Student: The target is cytidine deaminase from Endopterygota: MNPLLSHHFHLEKVPLESLDSVSQQSLQQAVKTRENAYNAYSKFKVGASVVTEDDLIFTGCNVENCTYTAICAERTAYVKAISEGHRKFKSVAVVAFQENNLTAPCGTCRQFMAEFGDVIVYIAKPTLEEVFVCRLNDLLPLRFHLD

The starting antibody Fv is: VH: QVQLTESGPGLVAPSQSLSITCTVSGFSLKKYYVHWVRQPPGKGLEWLVVIYSNGQKYYNSALKSRLSISKDNSKSQVFLKMNSLQTDDTAMYYCARDFLMDYWGQGTTLTVSS VL: DIELTQSPATLSVTPGDSVSLSCRASQSVYIFLHWYQQKSHESPRLLIKYAKTLESGIPSRFSGSGSGTDFTLSINSVETEDFGMYFCQQNFDNSATFGGGTKLEIK

Folding the sequences together gives this model.
């Protein structure tokens, strides 16, 4: 069996209330910070929260500019935490709305977050009716890394 | 078994300070949030303050200047102080557990009277 | 600050009636609206979390609905032990705001 062909992606759907308290709060904060997104060009709002190993929550929303060098919500949250001296993370929550799709982290954000280790990824719409759970490592099989 | 128990002075004169303690058992203050909520006689519930598992604190904006909260994780205790008491601070004071206040103490009565 | 307005202030009913209690938020709280029951001389008890999910041990005659700004607690066939105060509470921001309450009393 070719290992690359046998890779299993595990995306679970869980109710919000089944998560621990910091994860419930992380999703609430992602919904709240999404309201602050600056997305004049795409009109696509994203909110994100990252949880450190010390249970601190850092939030970010996407910020666009006219030269299309935008920063995603996940990287905004990570950079804020890293700027405060944090390097170890437990989870990231990503909240956005698409009618027919889930909004997973983009490839640039997946690679950025992977630099700081594996985390649980929560993906939800702002209604939080369904929370999807996976691991970051499952979103980036055979990822680029340097020793 | 999850349990919260409030203890306080019962009767305090106006202009003095309240100091009350919530003693918890059956869970860790390192993992759970604790709120203080009060209820004046015959009236509704008023949220006062929360201390998060990580020590972050958030206050009712109207009362923030008079409130402080702290905890001792090793003693399983949460402490509330309120300064400059007035007669309208007379109420039942409750502590409650977590993001969704799923467990409450029985409350302790504070009467502010001259 | 987010304000919660509960209506009516008092409901007088006979056991067996079905009732609905309203909670309105001054701005959207999405699903971060919860319901508590307080019987006479008792501490509040969590009934419904996240607008419509029953807390463990709560009878199925209780149900919640709504999202955003308009929320309803429904009791199908009120029983004598259901009389008391009902409070909605939001935790969408860093605070926890309660509504003014609805008193459910025997007619």
């Amino acid at each position: 069996m070719n290992p690359l062909l046998s890779h299993h992606f595990h995306l679970e759907k869980v109710p919000l209330e089944s998560l621990d308290s910091v994860s419930q709060q992380s999703l609430q904060q992602a919904v709240k910070t999404r309201e602050n997104a600056y997305n004049a060009y795409s009109k696509f709002k994203v909110g994100a929260s990252v949880v450190t190993e010390d249970d601190l929550i850092f939030t970010g929303c996407n910020v666009e500019n006219c030269t299309y060098t935008a920063i995603c919500a996940e990287r905004t949250a990570y950079v804020k935490a890293i700027s405060e001296g944090h390097r170890k993370f437990k989870s990231v929550a990503v909240v956005a709305f698409q009618e027919n799709n889930l909004t997973a982290p983009c490839g640039t954000c997946r690679q950025f977050m992977a630099e700081f280790g594996d985390v649980i990824v929560y993906i939800a719409k702002p209604t939080l009716e369904e929370v999807f759970v996976c691991r970051l490592n499952d979103l980036l099989p055979l990822r680029f890394h340097l020793d | 078994q999850v349990q919260l128990t409030e203890s306080g002075p019962g009767l305090v004169a106006p202009s003095q300070s309240l100091s009350i303690t919530c003693t918890v058992s059956g869970f860790s203050l390192k993992k759970y949030y604790v709120h203080w909520v009060r209820q004046p006689p015959g009236k509704g519930l008023e949220w006062l303050v929360v201390i998060y598992s990580n020590g972050q604190k958030y206050y009712n904006s109207a009362l923030k200047s008079r409130l402080s909260i702290s905890k001792d994780n090793s003693k399983s205790q949460v402490f509330l102080k309120m300064n400059s008491l007035q007669t309208d601070d007379t109420a039942m004071y409750y502590c409650a557990r977590d993001f969704l206040m799923d467990y409450w103490g029985q409350g302790t009565t504070l009467t502010v009277s001259s | 600050d987010i304000e919660l307005t509960q209506s009516p202030a008092t409901l007088s009913v006979t056991p067996g009636d079905s009732v609905s209690l309203s909670c309105r938020a001054s701005q959207s709280v999405y699903i971060f609206l919860h319901w508590y029951q307080q019987k006479s001389h008792e501490s509040p008890r969590l009934l419904i979390k996240y607008a419509k999910t029953l807390e463990s041990g709560i009878p199925s005659r209780f149900s919640g609905s709504g999202s955003g700004t308009d929320f309803t607690l429904s009791i199908n066939s009120v029983e004598t032990e259901d009389f008391g105060m009902y409070f909605c509470q939001q935790n969408f921001d860093n605070s926890a705001t309660f509504g003014g309450g609805t008193k459910l009393e025997i007619k």

Tutor: Every structure and binding effect we discuss is a computational prediction, not a measurement.

Student: Numbering each chain sequentially, the first trial puts phenylalanine in place of heavy chain (HC) Tyr33. Is that variant worse at binding than the starting design?

Tutor: No, it is predicted to be far better, and becomes the working design. In CDR-H1, the tyrosine packs against target Gln25 and hydrogen-bonds to it. Phenylalanine, lacking the hydroxyl, rests on target Ser21 instead. Perhaps a plain ring settles more easily against this helix.

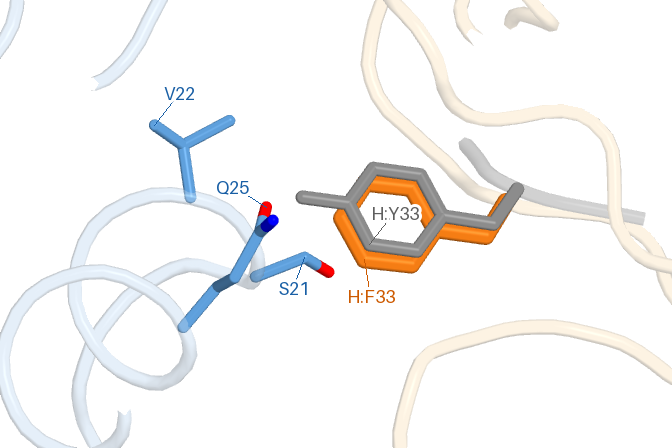
Phenylalanine in place of HC Tyr33, with the old side chain gray, the new one orange, and target Ser21, Val22 and Gln25 blue. Throughout, dashed lines are the polar contacts of just the one model drawn; some don't hold up in repeat predictions, and the text doesn't count them.

Student: With arginine in place of light chain (LC) Ile31 and serine in place of LC Ala96, does it bind more tightly than the working design?

Tutor: Yes, more tightly in the prediction, so both carry forward. In CDR-L1, isoleucine only packs on target Leu128. Arginine keeps that, reaches Thr127, hydrogen-bonds to the Leu128 backbone and forms salt bridges with target Glu17 and Glu129. LC 96 makes no lasting contact either way. Arginine looks the likelier contributor, though it isn't tested alone.

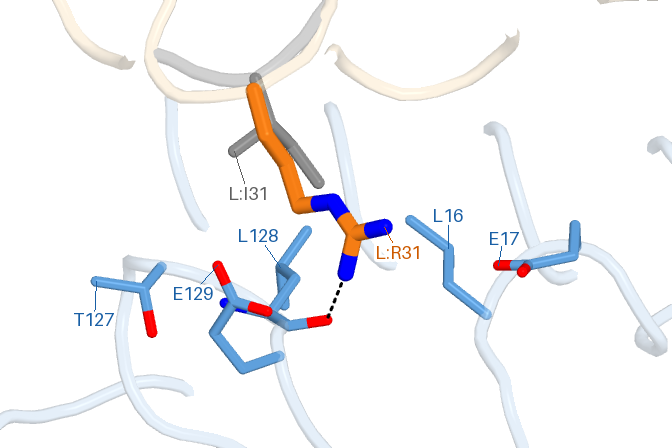
Arginine in place of LC Ile31, near target Glu17, Leu128 and Glu129.

Student: Are serine in place of HC Asn54, valine in place of HC Leu100 and valine in place of LC Thr53 harmful or helpful to the complex?

Tutor: Helpful, by the prediction, and all three join the working design. In CDR-H2, HC Ser54 gives up a hydrogen bond to the target Asp55 backbone but still packs on Asp55 and Leu56, while neighboring HC Ser53 gains a hydrogen bond to Asp55. LC Val53 keeps the packing on target Glu17 without threonine's hydrogen bond, and HC Val100 loses a faint touch on target Gln24. The credit can't be divided.

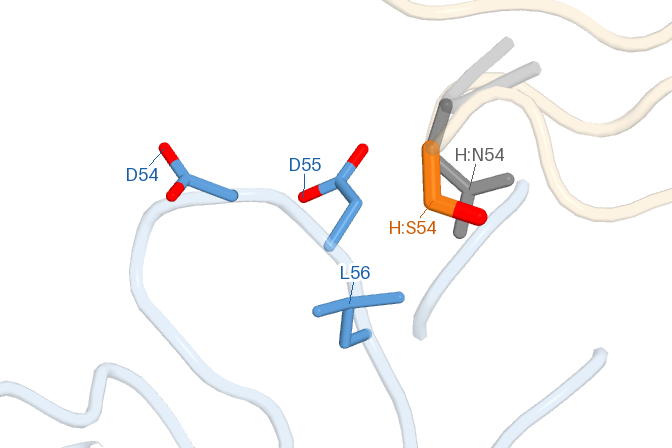
Serine in place of HC Asn54, beside target Asp54, Asp55 and Leu56.

Student: What is the expected outcome of serine in place of HC Tyr52 and glutamate in place of LC Tyr50?

Tutor: Binding is likely much impaired, so the working design stays. HC Tyr52 packs on target Gln25, while LC Tyr50, in CDR-L2, covers target Leu16, Glu17 and Gln24 and hydrogen-bonds to Gln24. The variant has no reliable placement. Losing both rings, and putting an acid near Glu17, could explain that.

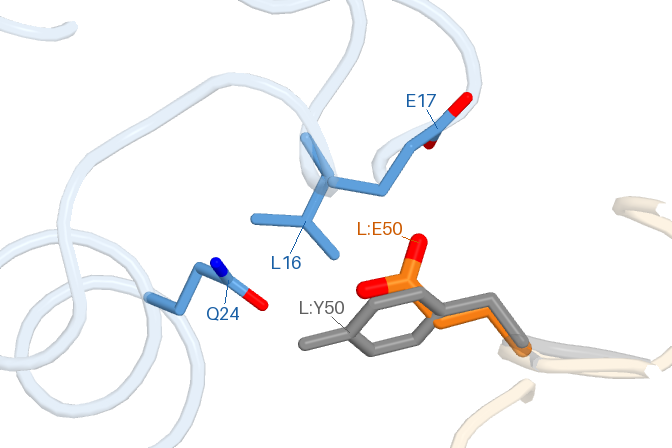
Glutamate in place of LC Tyr50, laid onto the earlier design's pose beside target Leu16, Glu17 and Gln24.

Student: Is binding worse with arginine in place of HC Tyr32, glutamate in place of HC Asp98 and leucine in place of LC Phe92?

Tutor: Yes, it is predicted to be far worse. In CDR-L3, leucine keeps the backbone hydrogen bond to target Gln28 but loses phenylalanine's packing on Val31, Lys32 and Glu35. HC Glu98 preserves the hydrogen bond to target Ser21, which HC Tyr32 only grazes and arginine doesn't hold. The lost ring is my main suspect.

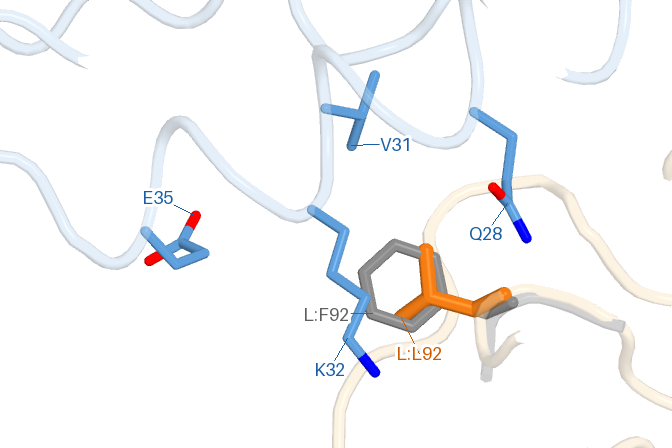
Leucine in place of LC Phe92, with target Gln28, Val31, Lys32 and Glu35.

Student: Do serine in place of HC Tyr32 and alanine in place of HC Phe99 make it bind more tightly?

Tutor: No, much less tightly in the model, with no dependable pose. HC Phe99, in CDR-H3, lies across target Gln24, Gln25 and Gln28. Glutamines offer flat amides and methylene groups for a ring to rest on, and alanine probably can't cover them. HC Tyr32 has little contact to lose.

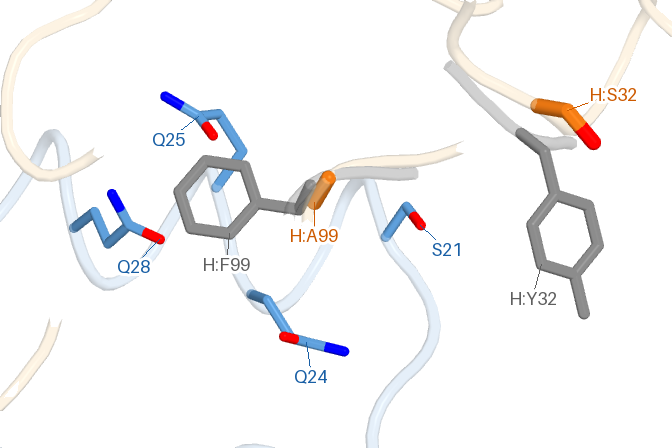
Alanine in place of HC Phe99 and serine in place of HC Tyr32, near target Ser21, Gln24, Gln25 and Gln28.

Student: Is aspartate in place of LC Asn91 harmful or helpful?

Tutor: Very harmful, according to the prediction. The asparagine's backbone hydrogen-bonds to target Gln28, whereas aspartate hardly reaches it. HC Phe99 also loses target Gln24, and HC Ser53 loses Asp55. Since the shape changes so little, I infer that the new charge unsettles the loop and its neighbors.

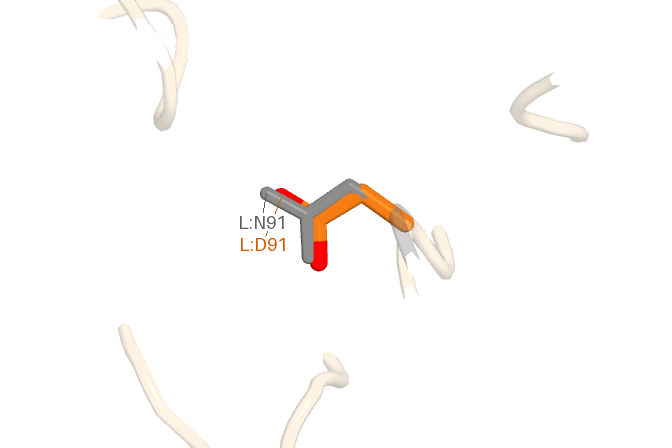
Aspartate in place of LC Asn91, with no target residue close enough to draw.

Student: What should we expect from leucine in place of HC Ser54, glutamate in place of LC Phe92 and leucine in place of LC Asn94?

Tutor: Likely a severe loss of binding, and no trustworthy pose emerges. The mutations remove the LC Phe92 ring from the target helix, take away the amide with which LC Asn94 hydrogen-bonds to target Gln29, and add bulk beside target Asp55 and Leu56. Any of these might be responsible.

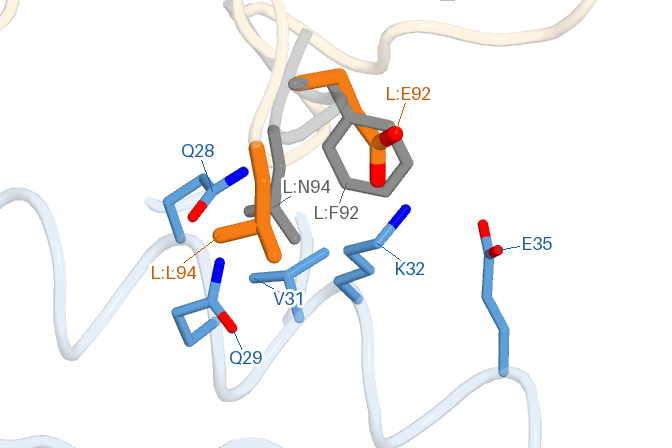
Glutamate in place of LC Phe92 and leucine in place of LC Asn94, laid onto the earlier design's pose near target Gln28, Gln29, Val31, Lys32 and Glu35.

Student: Is the variant with aspartate in place of LC Tyr30 a worse binder?

Tutor: Yes, far worse, as computed. This CDR-L1 tyrosine packs on target Val31, Glu35 and Pro126 and hydrogen-bonds to Glu35. Aspartate merely brushes Val31, and LC Phe92 loses Val31 and Glu35 too. A short acid seems ill suited to a partly hydrophobic patch beside a glutamate. A new salt bridge from LC Lys52 to target Glu129 doesn't compensate.

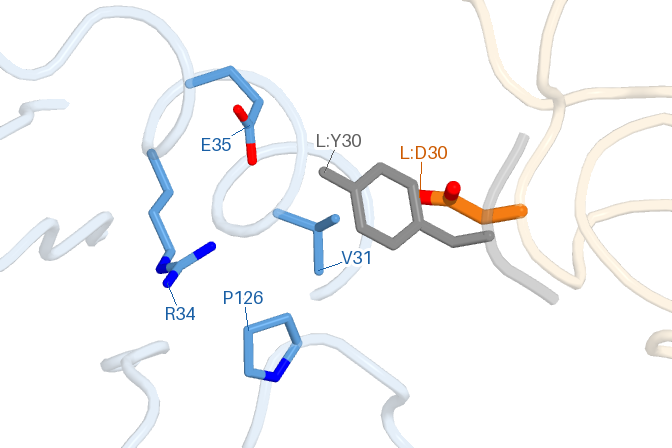
Aspartate in place of LC Tyr30, with target Val31, Arg34, Glu35 and Pro126.

Student: With arginine in place of HC Phe33 and serine in place of LC Tyr50, is binding tighter?

Tutor: No, it is predicted to be much weaker, and the antibody finds no convincing position. In the working design, HC Phe33 packs on target Ser21 and Gln25, and LC Tyr50 on Leu16, Glu17 and Gln24. A flexible cation and a small serine probably can't replace those rings, though their effects aren't separated.

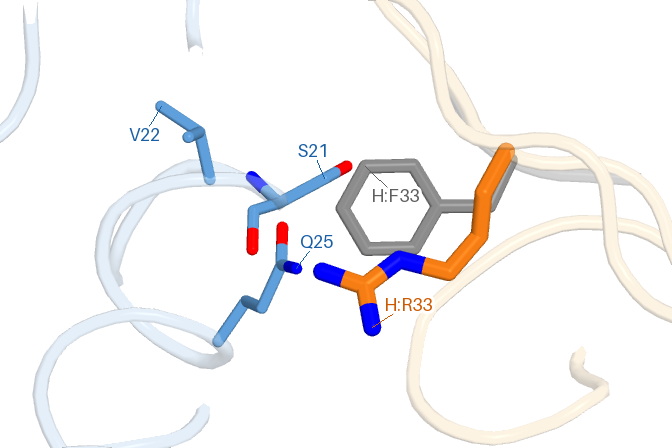
Arginine in place of HC Phe33, laid onto the earlier design's pose by target Ser21, Val22 and Gln25.

Student: Do tyrosine in place of HC Phe33, isoleucine in place of HC Met101 and valine in place of LC Arg31 harm or help?

Tutor: They are predicted to harm. Tyrosine keeps the packing and restores the hydrogen bond to target Gln25. LC Val31 still touches target Leu128 but can't bond to its backbone as arginine does. HC 101 has no stable contact either way. The result fits the earlier gains involving HC 33 and LC 31, without isolating either.

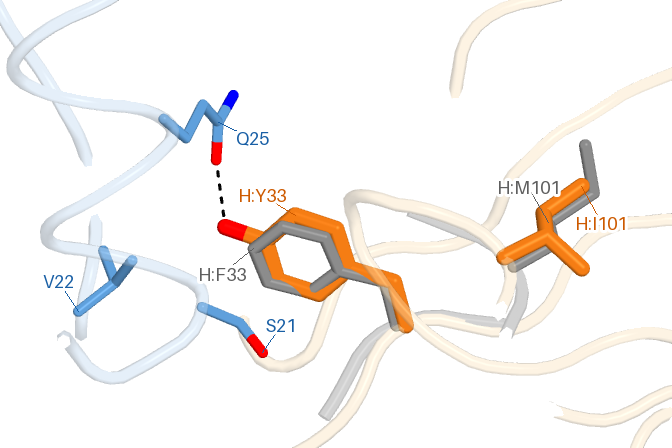
Tyrosine in place of HC Phe33 and isoleucine in place of HC Met101, shown with target Ser21, Val22 and Gln25.

Student: What is the forecast for isoleucine in place of HC Tyr32, threonine in place of HC Ser53 and glutamate in place of LC Asp93?

Tutor: Binding is likely comparable, so the working design is unchanged. Threonine keeps serine's packing and hydrogen bond with target Asp55, and glutamate keeps aspartate's salt bridge with target Lys32. Isoleucine drops only a marginal touch on target Ser21. The chemistry that matters appears preserved.

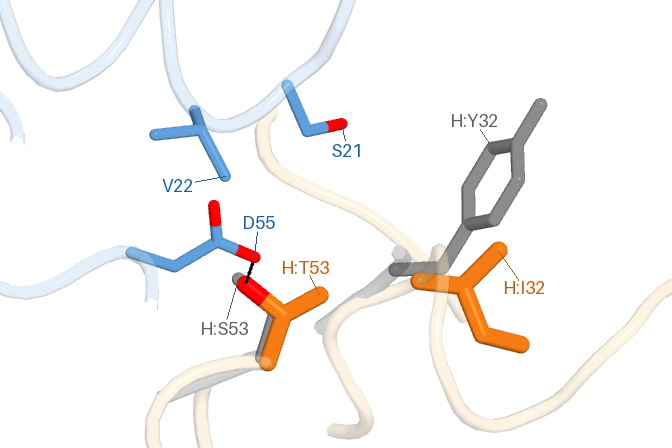
Threonine in place of HC Ser53 and isoleucine in place of HC Tyr32, near target Ser21, Val22 and Asp55.

Student: Is it worse with threonine in place of HC Phe33, leucine in place of LC Val53 and serine in place of LC Asp93?

Tutor: Yes, far worse in the prediction, and the antibody sits differently. HC Thr33 leaves target Ser21 and Gln25 and just skims Gln29. LC Ser93 trades the salt bridge to target Lys32 for a backbone hydrogen bond, while LC Leu53 still packs on target Glu17. Losing a ring and a charge pair may let the pose shift.

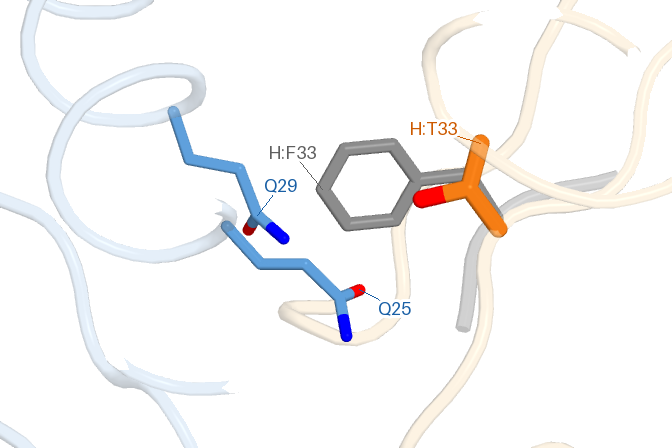
Threonine in place of HC Phe33, with the old binder laid onto the new pose near target Gln25 and Gln29.

Student: Does lysine in place of LC Arg31 give tighter binding?

Tutor: No, the model has it binding about as tightly, and arginine stays. Both pack on target Leu128 and hydrogen-bond to its backbone; arginine's earlier salt bridges no longer appear in the working design. A long side chain with a donor at its tip seems sufficient.

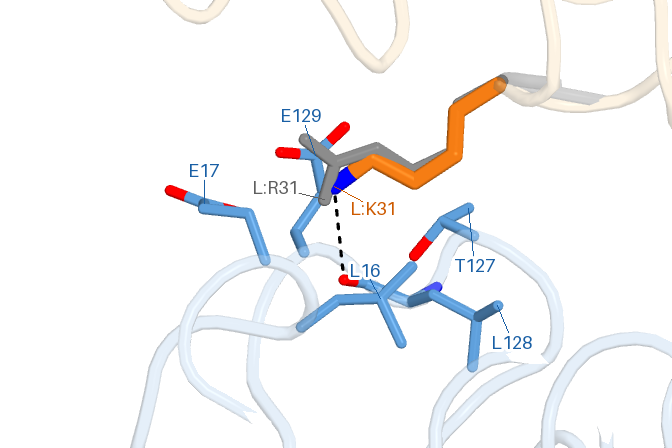
Lysine in place of LC Arg31, near target Glu17, Leu128 and Glu129.

Student: Are methionine in place of HC Ser54, isoleucine in place of HC Phe99 and leucine in place of LC Phe32 harmful or helpful?

Tutor: Strongly harmful, as predicted, leaving no credible pose. HC Phe99 covers target Gln24, Gln25 and Gln28, and LC Phe32 packs on Gln28 and Leu128. The replacements are hydrophobic but not flat, so shape may matter. Methionine could also crowd target Asp55 and Leu56.

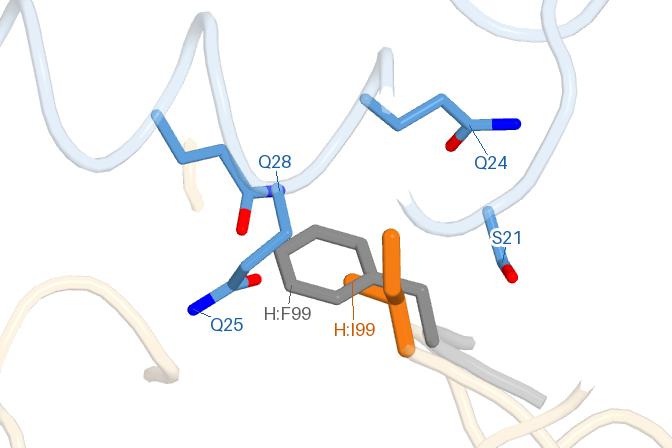
Isoleucine in place of HC Phe99, with target Ser21, Gln24, Gln25 and Gln28.

Student: What outcome is expected for arginine in place of HC Tyr32 and tyrosine in place of LC Phe32?

Tutor: Binding is likely much impaired, and the placement is uncertain. An added hydroxyl may not fit where LC Phe32 meets target Gln28 and Leu128. However, HC Arg32, replacing a residue that only grazes target Ser21, appears in another poor variant too. The contacts don't settle the cause.

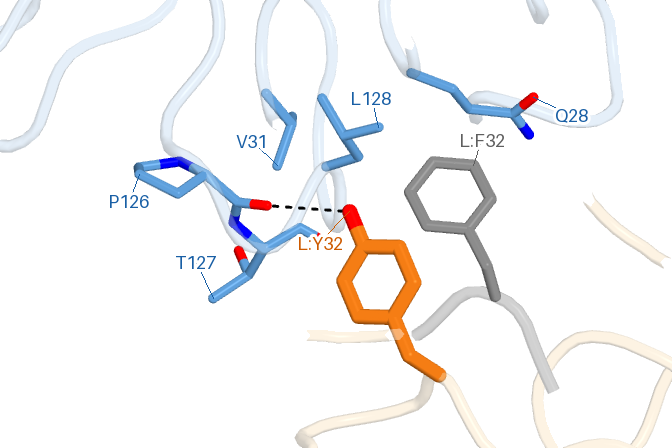
Tyrosine in place of LC Phe32, near target Gln28, Val31 and Leu128.

Student: Is the variant with tryptophan in place of HC Phe33 worse at binding?

Tutor: Yes, it is predicted to be worse. Tryptophan still packs on target Ser21 and Gln25, and HC Tyr52 gains a hydrogen bond to Gln25. But HC Ser53 loses target Asp55 and HC Ser54 loses Leu56, suggesting that the larger ring displaces CDR-H2.

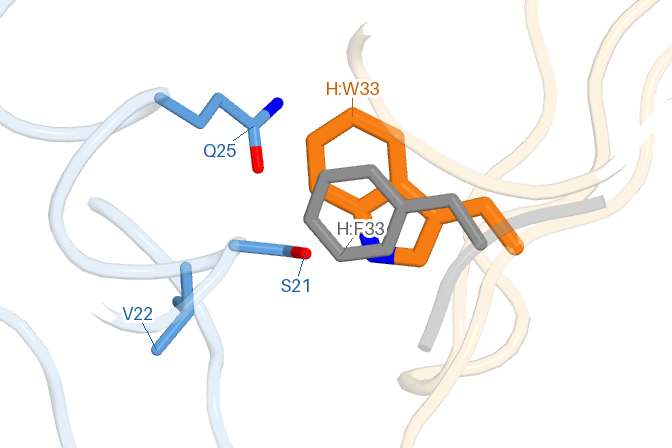
Tryptophan in place of HC Phe33, beside target Ser21, Val22 and Gln25.

Student: Which design is best overall?

Tutor: The working design from the third trial, predicted to bind far better than the start, with a confidently modelled interface. It carries HC Phe33, Ser54 and Val100, and LC Arg31, Val53 and Ser96: VH: QVQLTESGPGLVAPSQSLSITCTVSGFSLKKYFVHWVRQPPGKGLEWLVVIYSSGQKYYNSALKSRLSISKDNSKSQVFLKMNSLQTDDTAMYYCARDFVMDYWGQGTTLTVSS VL: DIELTQSPATLSVTPGDSVSLSCRASQSVYRFLHWYQQKSHESPRLLIKYAKVLESGIPSRFSGSGSGTDFTLSINSVETEDFGMYFCQQNFDNSSTFGGGTKLEIK

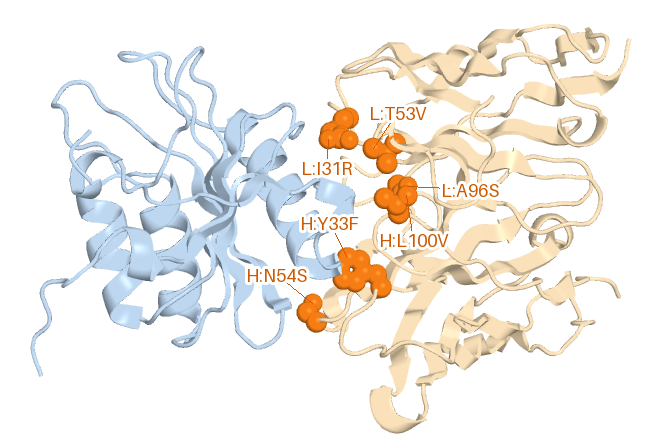
The final complex, with the target pale blue, the binder pale orange and side chains that differ from the start as orange spheres.

Student: What does this target want from a binder?

Tutor: The predictions favor aromatic rings along the target helix from Ser21 to Glu35. The best single-mutation evidence is for phenylalanine at HC 33, over tyrosine or tryptophan, and for tyrosine at LC 30 and neutral asparagine at LC 91, each over aspartate. Combined mutations also argue for keeping HC Tyr52 and Phe99 and LC Phe32, Tyr50 and Phe92.

Around those rings, they favor arginine or lysine at LC 31 for the target Leu128 backbone, an acid at LC 93 for target Lys32, and small hydroxyl side chains at HC 53 and 54 beside target Asp55. They weigh against shrinking the rings or adding acids at LC 30 and 91, and an extra hydrogen bond is no reason by itself to expect tighter binding.